# Designing an antibody Fv against a lactococcin 972 family bacteriocin

The target is a lactococcin 972 family bacteriocin from Erysipelotrichaceae.

Target sequence: MKKSIKLKALFCGMMFAATLATSSMVSAATQYPPEGGVWNYGINLSGSYSAYLHPNLYHGSTVNHNGNKYASQAPAGSWSNALARGIYAGCAFYYNI

Starting Fv, numbered sequentially along each chain: VH: EVQLQESGPSLVKPSQTLSLTCSVTGDSITSGFWSWIRKFPGNKLEYMGYILHDGRTIYHPSLKSRISITRDTSKNQHYLQLSSVTTEDTATYYCANGMMDYWGEGTLVTVSA VL: DIVLTQSPATLSVTPGDSVSLSCRASQSVEFFLHWYQQKSHESPRLLIKYAKVLNSGIPSRFSGSGSGTDFTLSINSVETEDFGMYFCQQLFGTPYTFGGGTKLEIK

Folding the sequences together gives this model.
């Protein structure tokens, strides 16, 4: 079986996908995925990022900009850090285990 | 609203297999992860293990040789089996979701000859 | 295994008192620590998640603080419904473990 991925998408620059969450463009957000761990995503000085820490499982995170994927994977207990460098809008953010 | 309910026998004989069912309503067990916890006499809690949305399991090392957590996604149920029980396995057994903000009512299982 | 040590074992107070319950981990669990209340004949109730985040529906008189190895649950102005057992739990390392509990009882 291929890697099983549960993805949550949030579009940067316009609005959040799920709940319309923040009232404007997200510069930094934290969520606590139902699969465990901590998911940080948004925009920093370097660009659009997606960072995920799962203390117990191999995991990853992704930034997607117009079909271009910027992905990172990490072993249990380490942050994955995906960065779409220099891109400050139009991104979707993901995590996976 | 998520609700969890444990079911199964309340009395099990030593050396037998303890089998419990957790029935979940208000959420799909194909999301997140789902846990079994037990509380011994004397208020000691033990996290037994969990099953992830995709069927992967993690068990407490001391139980690894005796525990099995499985699921039936069509029934939205997950199951605990603990083999070769002794009187030391007497406890109240709970199921919970992965965030642990929803717990079943708990079921007392007594292991006695 | 990561050991969580809760103190005191029992805390006797009068309604209206403010209290603090301690949970100390044998090694850093960063912020992966939850607090639960369990009243007699009830299931545990999640109060605080990730050291400091108040769970939905929990009164604001409850708060959590700490990180790493030292954690505190604070109850500002204890109410009669607050008496019972309090447990901490770490979710940083497997196996997940619970503290031994603090009994909050009426003086």

Nothing here has been tested at the bench: all structures and changes in binding are computed predictions.

## CDR-H1, CDR-H2 and the light-chain loops

Round 1 pairs heavy-chain Y50F with light-chain F31L. The starting Fv has no reliable docking position, so neither old residue has a known partner. Predicted affinity decreases. Removing a hydroxyl and an aromatic ring leaves the docking uncertain, and the start remains the parent sequence.

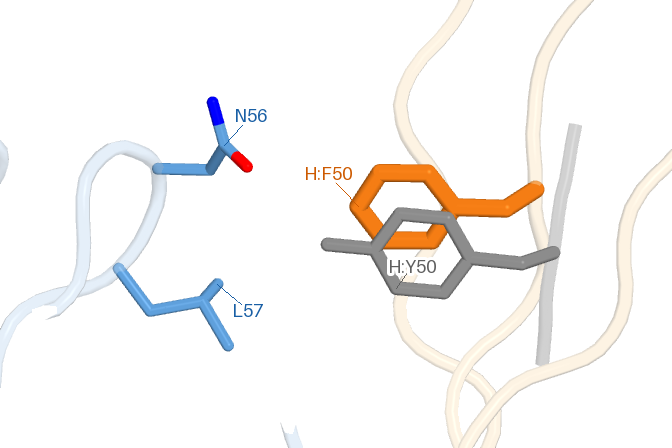
Heavy-chain Y50F near target Asn56 and Leu57, with the old side chain gray, the new one orange and the target's residues blue. In every panel, a dashed line is a polar contact in that particular model; the text follows the consensus of the predictions, so the two can differ.

Round 2 makes heavy-chain G32F and F33Y, in CDR-H1, where no contacts can be assigned. The pair lowers predicted affinity and is dropped. The added aromatic bulk yields no dependable pose.

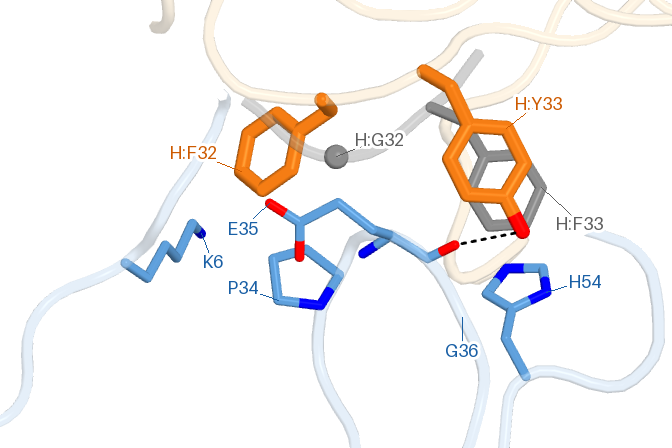
Heavy-chain G32F and F33Y with target Pro34, Glu35 and Gly36.

Round 3 combines heavy-chain T30Y with light-chain G93D, also at positions without known partners. Predicted affinity falls, and both are discarded. Placement is still too uncertain to suggest why.

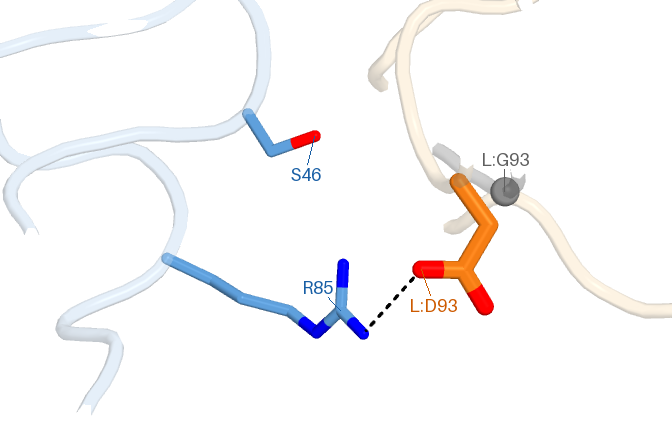
Light-chain G93D with target Ser46 and Arg85, the old binder overlaid on the new pose.

Round 4 tries heavy-chain D54T, replacing a CDR-H2 aspartate with no established contact. Predicted affinity decreases, so aspartate stays. Removing the charge does not settle the docking.

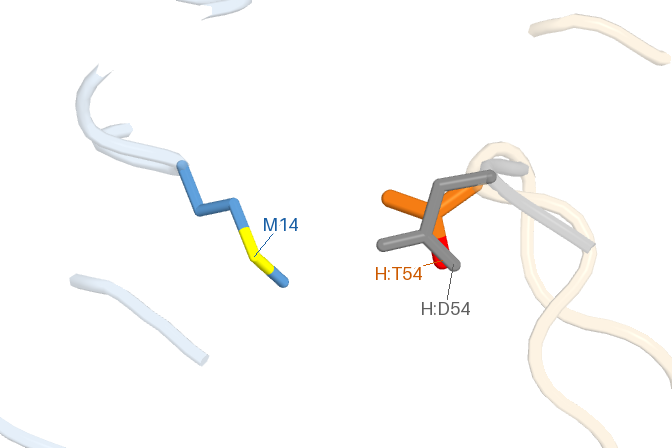
Heavy-chain D54T near target Met14, the old binder overlaid on the new pose.

Round 5 makes heavy-chain F33N, exchanging a ring with no known partner for a small amide. The result is lower predicted affinity, and the parent sequence stands. Asparagine gives no trustworthy pose either.

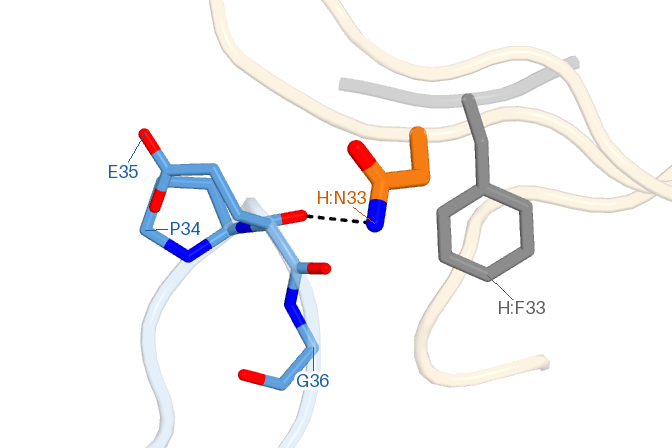
Heavy-chain F33N with target Pro34, Glu35 and Gly36.

Round 6 replaces the same phenylalanine through heavy-chain F33R. Predicted affinity increases sharply, and this becomes the parent sequence. The complex now has a credible pose, with heavy-chain Arg33 lying against target Glu35. A long, positive side chain probably suits this acidic spot better than the neutral phenylalanine, tyrosine or asparagine.

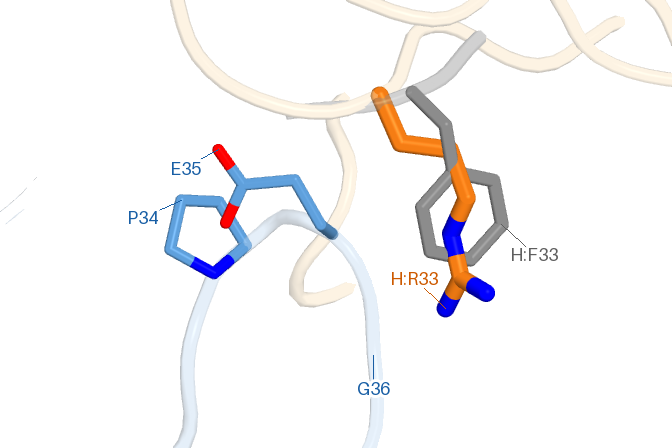
Heavy-chain F33R with target Pro34, Glu35 and Gly36.

## CDR-L3 and the heavy-chain loops

Round 7 introduces light-chain L91S and F92W. Light-chain Leu91 grazes target Pro55 and Asn56, while light-chain Phe92 rests on that proline and hydrogen-bonds to the asparagine through its backbone. Predicted affinity increases, and both are carried forward. The new residues keep the same contacts, though heavy-chain Met99 leaves target Tyr32. Tryptophan's broader ring may cover the proline better, but the two effects cannot be separated.

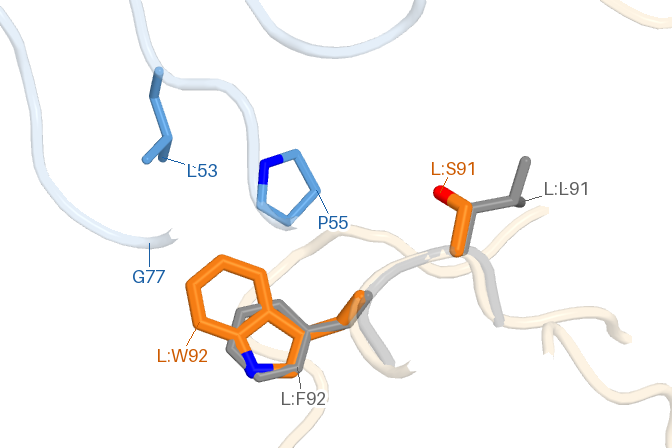
Light-chain L91S and F92W with target Leu53, Pro55 and Gly77, the old binder overlaid on the new pose.

Round 8 tests heavy-chain R56E, where arginine hydrogen-bonds to the backbone of target Ile97. Reversing the charge decreases predicted affinity, so arginine is retained. Glutamate finds no lasting contact, probably because it is shorter and cannot donate that bond. New backbone hydrogen bonds from CDR-H1 to target Pro34 and Glu35 do not compensate.

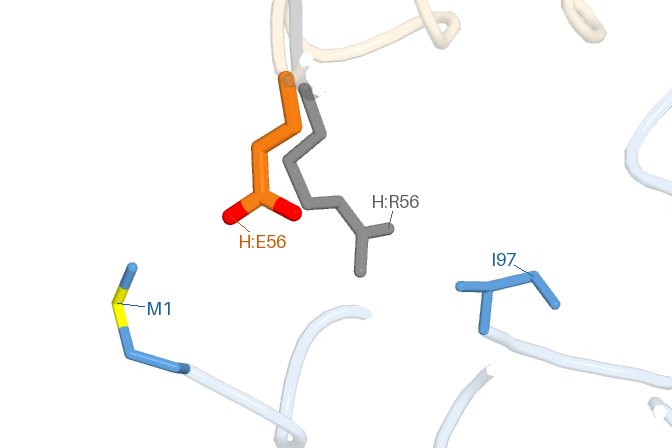
Heavy-chain R56E with target Met1 and Ile97.

Round 9 joins heavy-chain S31H, at a serine with no stable partner, to light-chain T94I, at a threonine that only brushes target Asn56. Predicted affinity rises, and both enter the parent sequence. Histidine packs against target Met14, isoleucine packs against target Asn56, and heavy-chain Met99 regains target Tyr32. Both larger side chains plausibly fill space at the interface, though neither is tested alone.

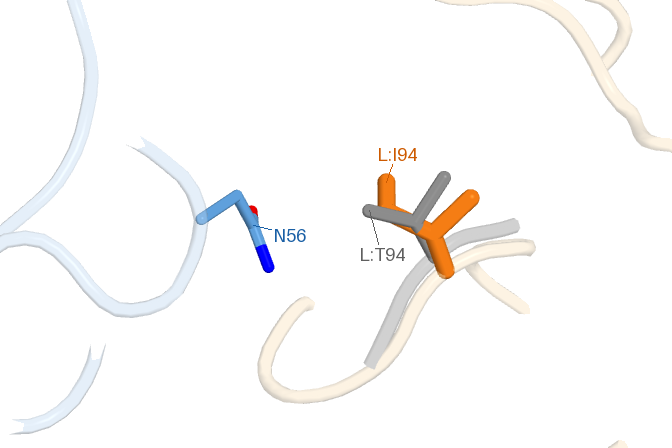
Light-chain T94I with target Asn56.

Round 10 makes heavy-chain R56V and light-chain S91I. The arginine now only grazes target Ile97, and the serine skims target Pro55 and Asn56. Predicted affinity decreases, and neither is kept. Isoleucine adds no contact, and valine has no steady partner. Heavy-chain Leu52 and His53 also lose target Ile97, suggesting that the arginine helps seat CDR-H2, although either substitution could be responsible.

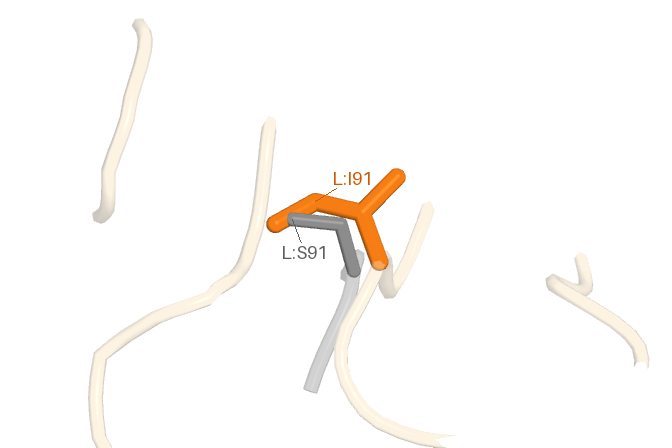
Light-chain S91I, with no target residue near enough to draw.

## CDR-L2, CDR-H3 and their neighbors

Round 11 examines light-chain Y50K. The tyrosine packs against target Tyr32 and Val38 and hydrogen-bonds to the backbone of target Gly37. Predicted affinity drops steeply, so tyrosine stays. With lysine, the complex loses its reliable pose. A flexible, charged chain apparently cannot replace a ring that both packs and positions a hydroxyl.

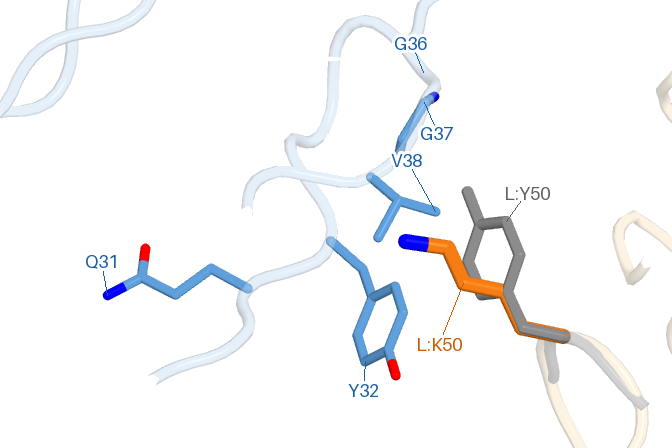
Light-chain Y50K with target Tyr32, Gly37 and Val38, the variant overlaid on the earlier design's pose.

Round 12 changes CDR-H3 with heavy-chain G98W and M99Y. The glycine lightly touches target Pro34, and the methionine packs on target Tyr32 and Pro34. Predicted affinity decreases, leaving the parent sequence in place. Tryptophan packs on the proline, while tyrosine contacts target Tyr32 and bonds to its backbone. However, heavy-chain Arg33 and light-chain Tyr50 lose their hydrogen bonds to the target backbone, perhaps because the added bulk displaces that loop.

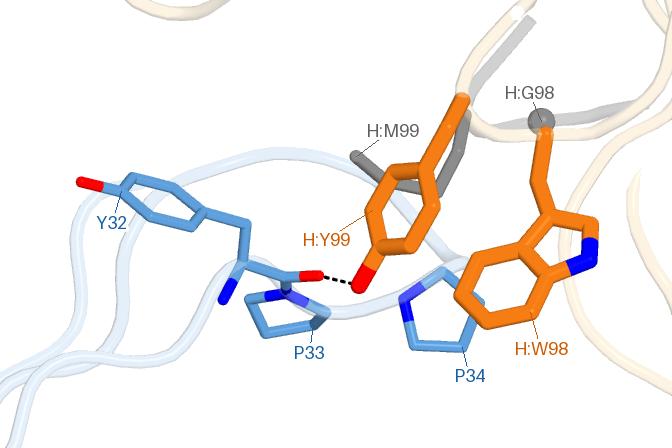
Heavy-chain G98W and M99Y with target Tyr32, Pro33 and Pro34.

Round 13 pairs heavy-chain G32V with light-chain W92L. The glycine grazes target Pro34 and Glu35; the tryptophan covers target Pro55 and bonds through its backbone to target Asn56. Predicted affinity is lower, and the pair is dropped. Valine packs on both of glycine's neighbors, but heavy-chain Arg33 loses its bond to target Glu35. Leucine keeps the backbone bond without covering the proline. Either loss could matter.

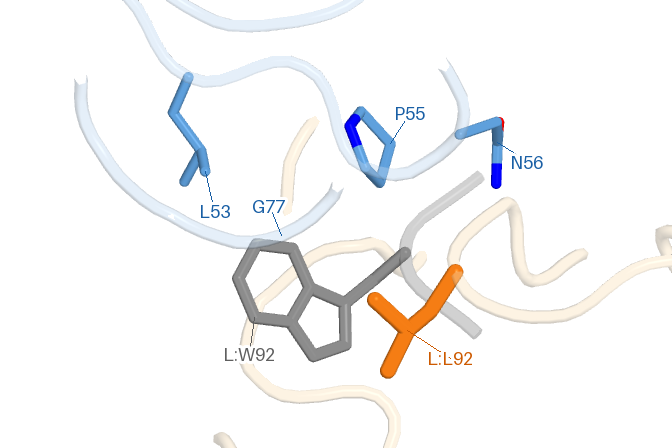
Light-chain W92L with target Leu53, Pro55, Asn56 and Gly77.

Round 14 combines heavy-chain G32E, at the same glycine, with light-chain Y50V, at the tyrosine contacting target Tyr32, Gly37 and Val38. A large decrease in predicted affinity rules the pair out. Valine reaches only target Tyr32, and glutamate packs on target Pro34. Losing the tyrosine is a likely cause, given round 11, though an acid near target Glu35 may contribute.

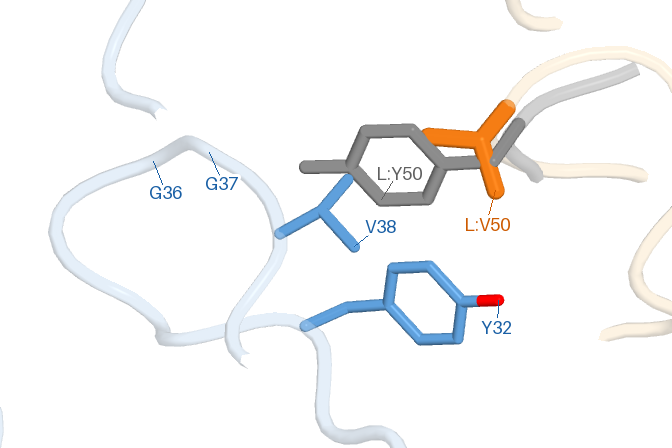
Light-chain Y50V with target Tyr32, Gly37 and Val38.

## CDR-H2 and the light-chain contacts

Round 15 makes heavy-chain L52K and light-chain I94V. The leucine packs between target Glu35 and Ile97, and the isoleucine against target Asn56. Predicted affinity decreases greatly, and both are rejected. Valine keeps its contact, but lysine leaves both partners for target Leu57, and heavy-chain Met99 loses target Tyr32 and Pro34. The site may need compact hydrophobic packing more than another positive charge, although lysine's effect is not isolated.

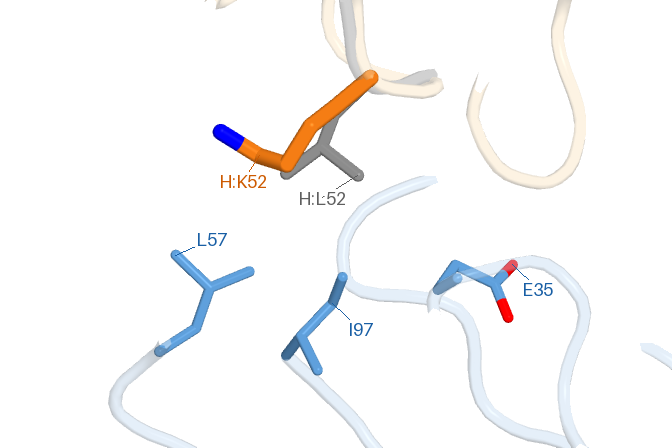
Heavy-chain L52K with target Glu35, Leu57 and Ile97.

Round 16 tries light-chain S91Y, where serine skims target Pro55 and Asn56. Predicted affinity declines, so serine remains. Tyrosine makes only the same faint contacts, while heavy-chain Met99 loses target Pro34. As with isoleucine, extra bulk here adds no packing and may disturb neighboring loops.

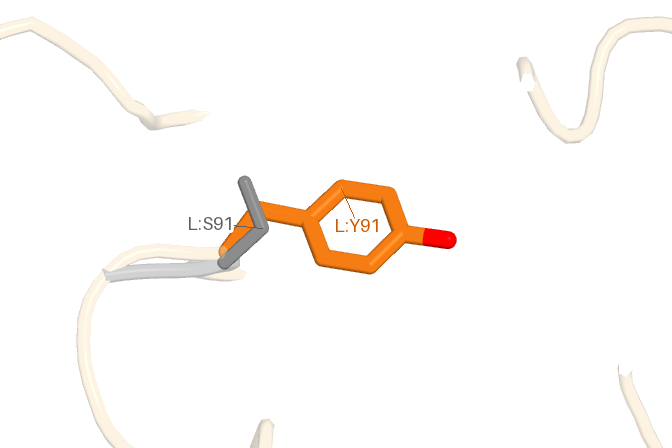
Light-chain S91Y, the old binder overlaid on the new pose, with no target residue near enough to draw.

Round 17 tests heavy-chain L52Y and light-chain V53A. The leucine contacts target Glu35 and Ile97, and the valine contacts target Tyr32. Predicted affinity decreases, and the parent sequence is unchanged. Both replacements keep those partners, and tyrosine adds target Leu57, so the contacts do not explain the decrease.

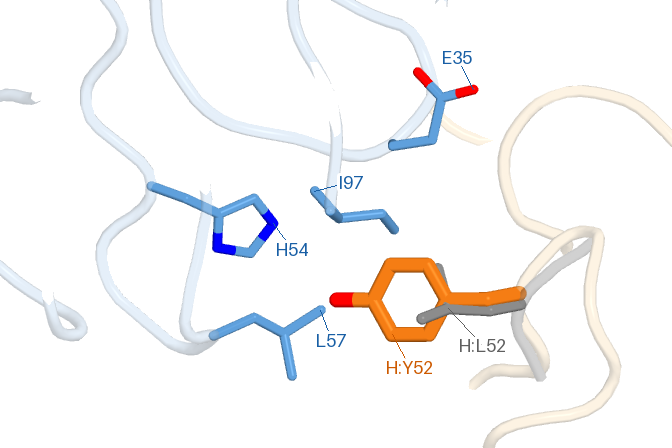
Heavy-chain L52Y with target Glu35, His54, Leu57 and Ile97.

## What the target wants from a binder

The best design comes from round 9 and carries heavy-chain S31H and F33R with light-chain L91S, F92W and T94I. Its modelled interface is confident, and its predicted affinity is far above that of the start.

Final sequence: VH: EVQLQESGPSLVKPSQTLSLTCSVTGDSITHGRWSWIRKFPGNKLEYMGYILHDGRTIYHPSLKSRISITRDTSKNQHYLQLSSVTTEDTATYYCANGMMDYWGEGTLVTVSA VL: DIVLTQSPATLSVTPGDSVSLSCRASQSVEFFLHWYQQKSHESPRLLIKYAKVLNSGIPSRFSGSGSGTDFTLSINSVETEDFGMYFCQQSWGIPYTFGGGTKLEIK

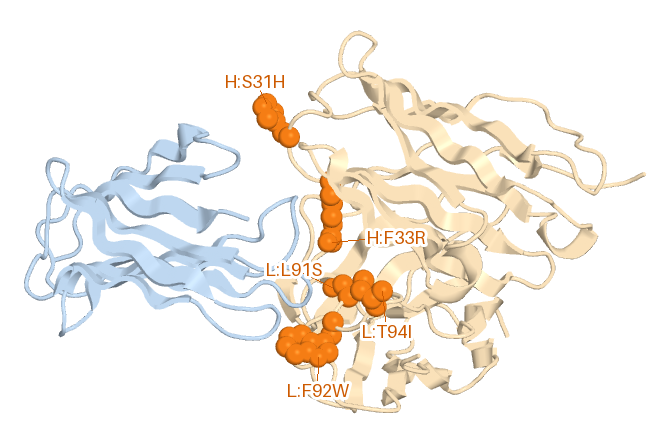
The final complex, with the target pale blue, the binder pale orange and side chains that differ from the start as orange spheres.

The predictions favor two anchors on the target stretch from Tyr32 to Val38, each supported by a single substitution. Heavy-chain Arg33 offers a long, positive side chain that lies against target Glu35 and bonds to its backbone. Light-chain Tyr50 offers a ring for target Tyr32 and Val38 and a hydrogen bond to target Gly37. Heavy-chain Met99 and light-chain Phe31, Phe32 and Val53 add hydrophobic packing around them.

At target Pro55 and Asn56, the favored arrangement is aromatic light-chain Trp92 and Tyr96 with hydrophobic Ile94. Heavy-chain Leu52 and His53 cover target Ile97, with heavy-chain Arg56 nearby, and heavy-chain His31 and His53 meet target Met14. Much of this evidence comes from paired substitutions, so individual preferences are less certain.

The predictions argue against replacing either anchor or heavy-chain Arg56, and against enlarging light-chain Ser91. More tentatively, they disfavor lysine at heavy-chain 52 and bulk at heavy-chain Gly32 or Gly98, where new packing comes with lost contacts elsewhere.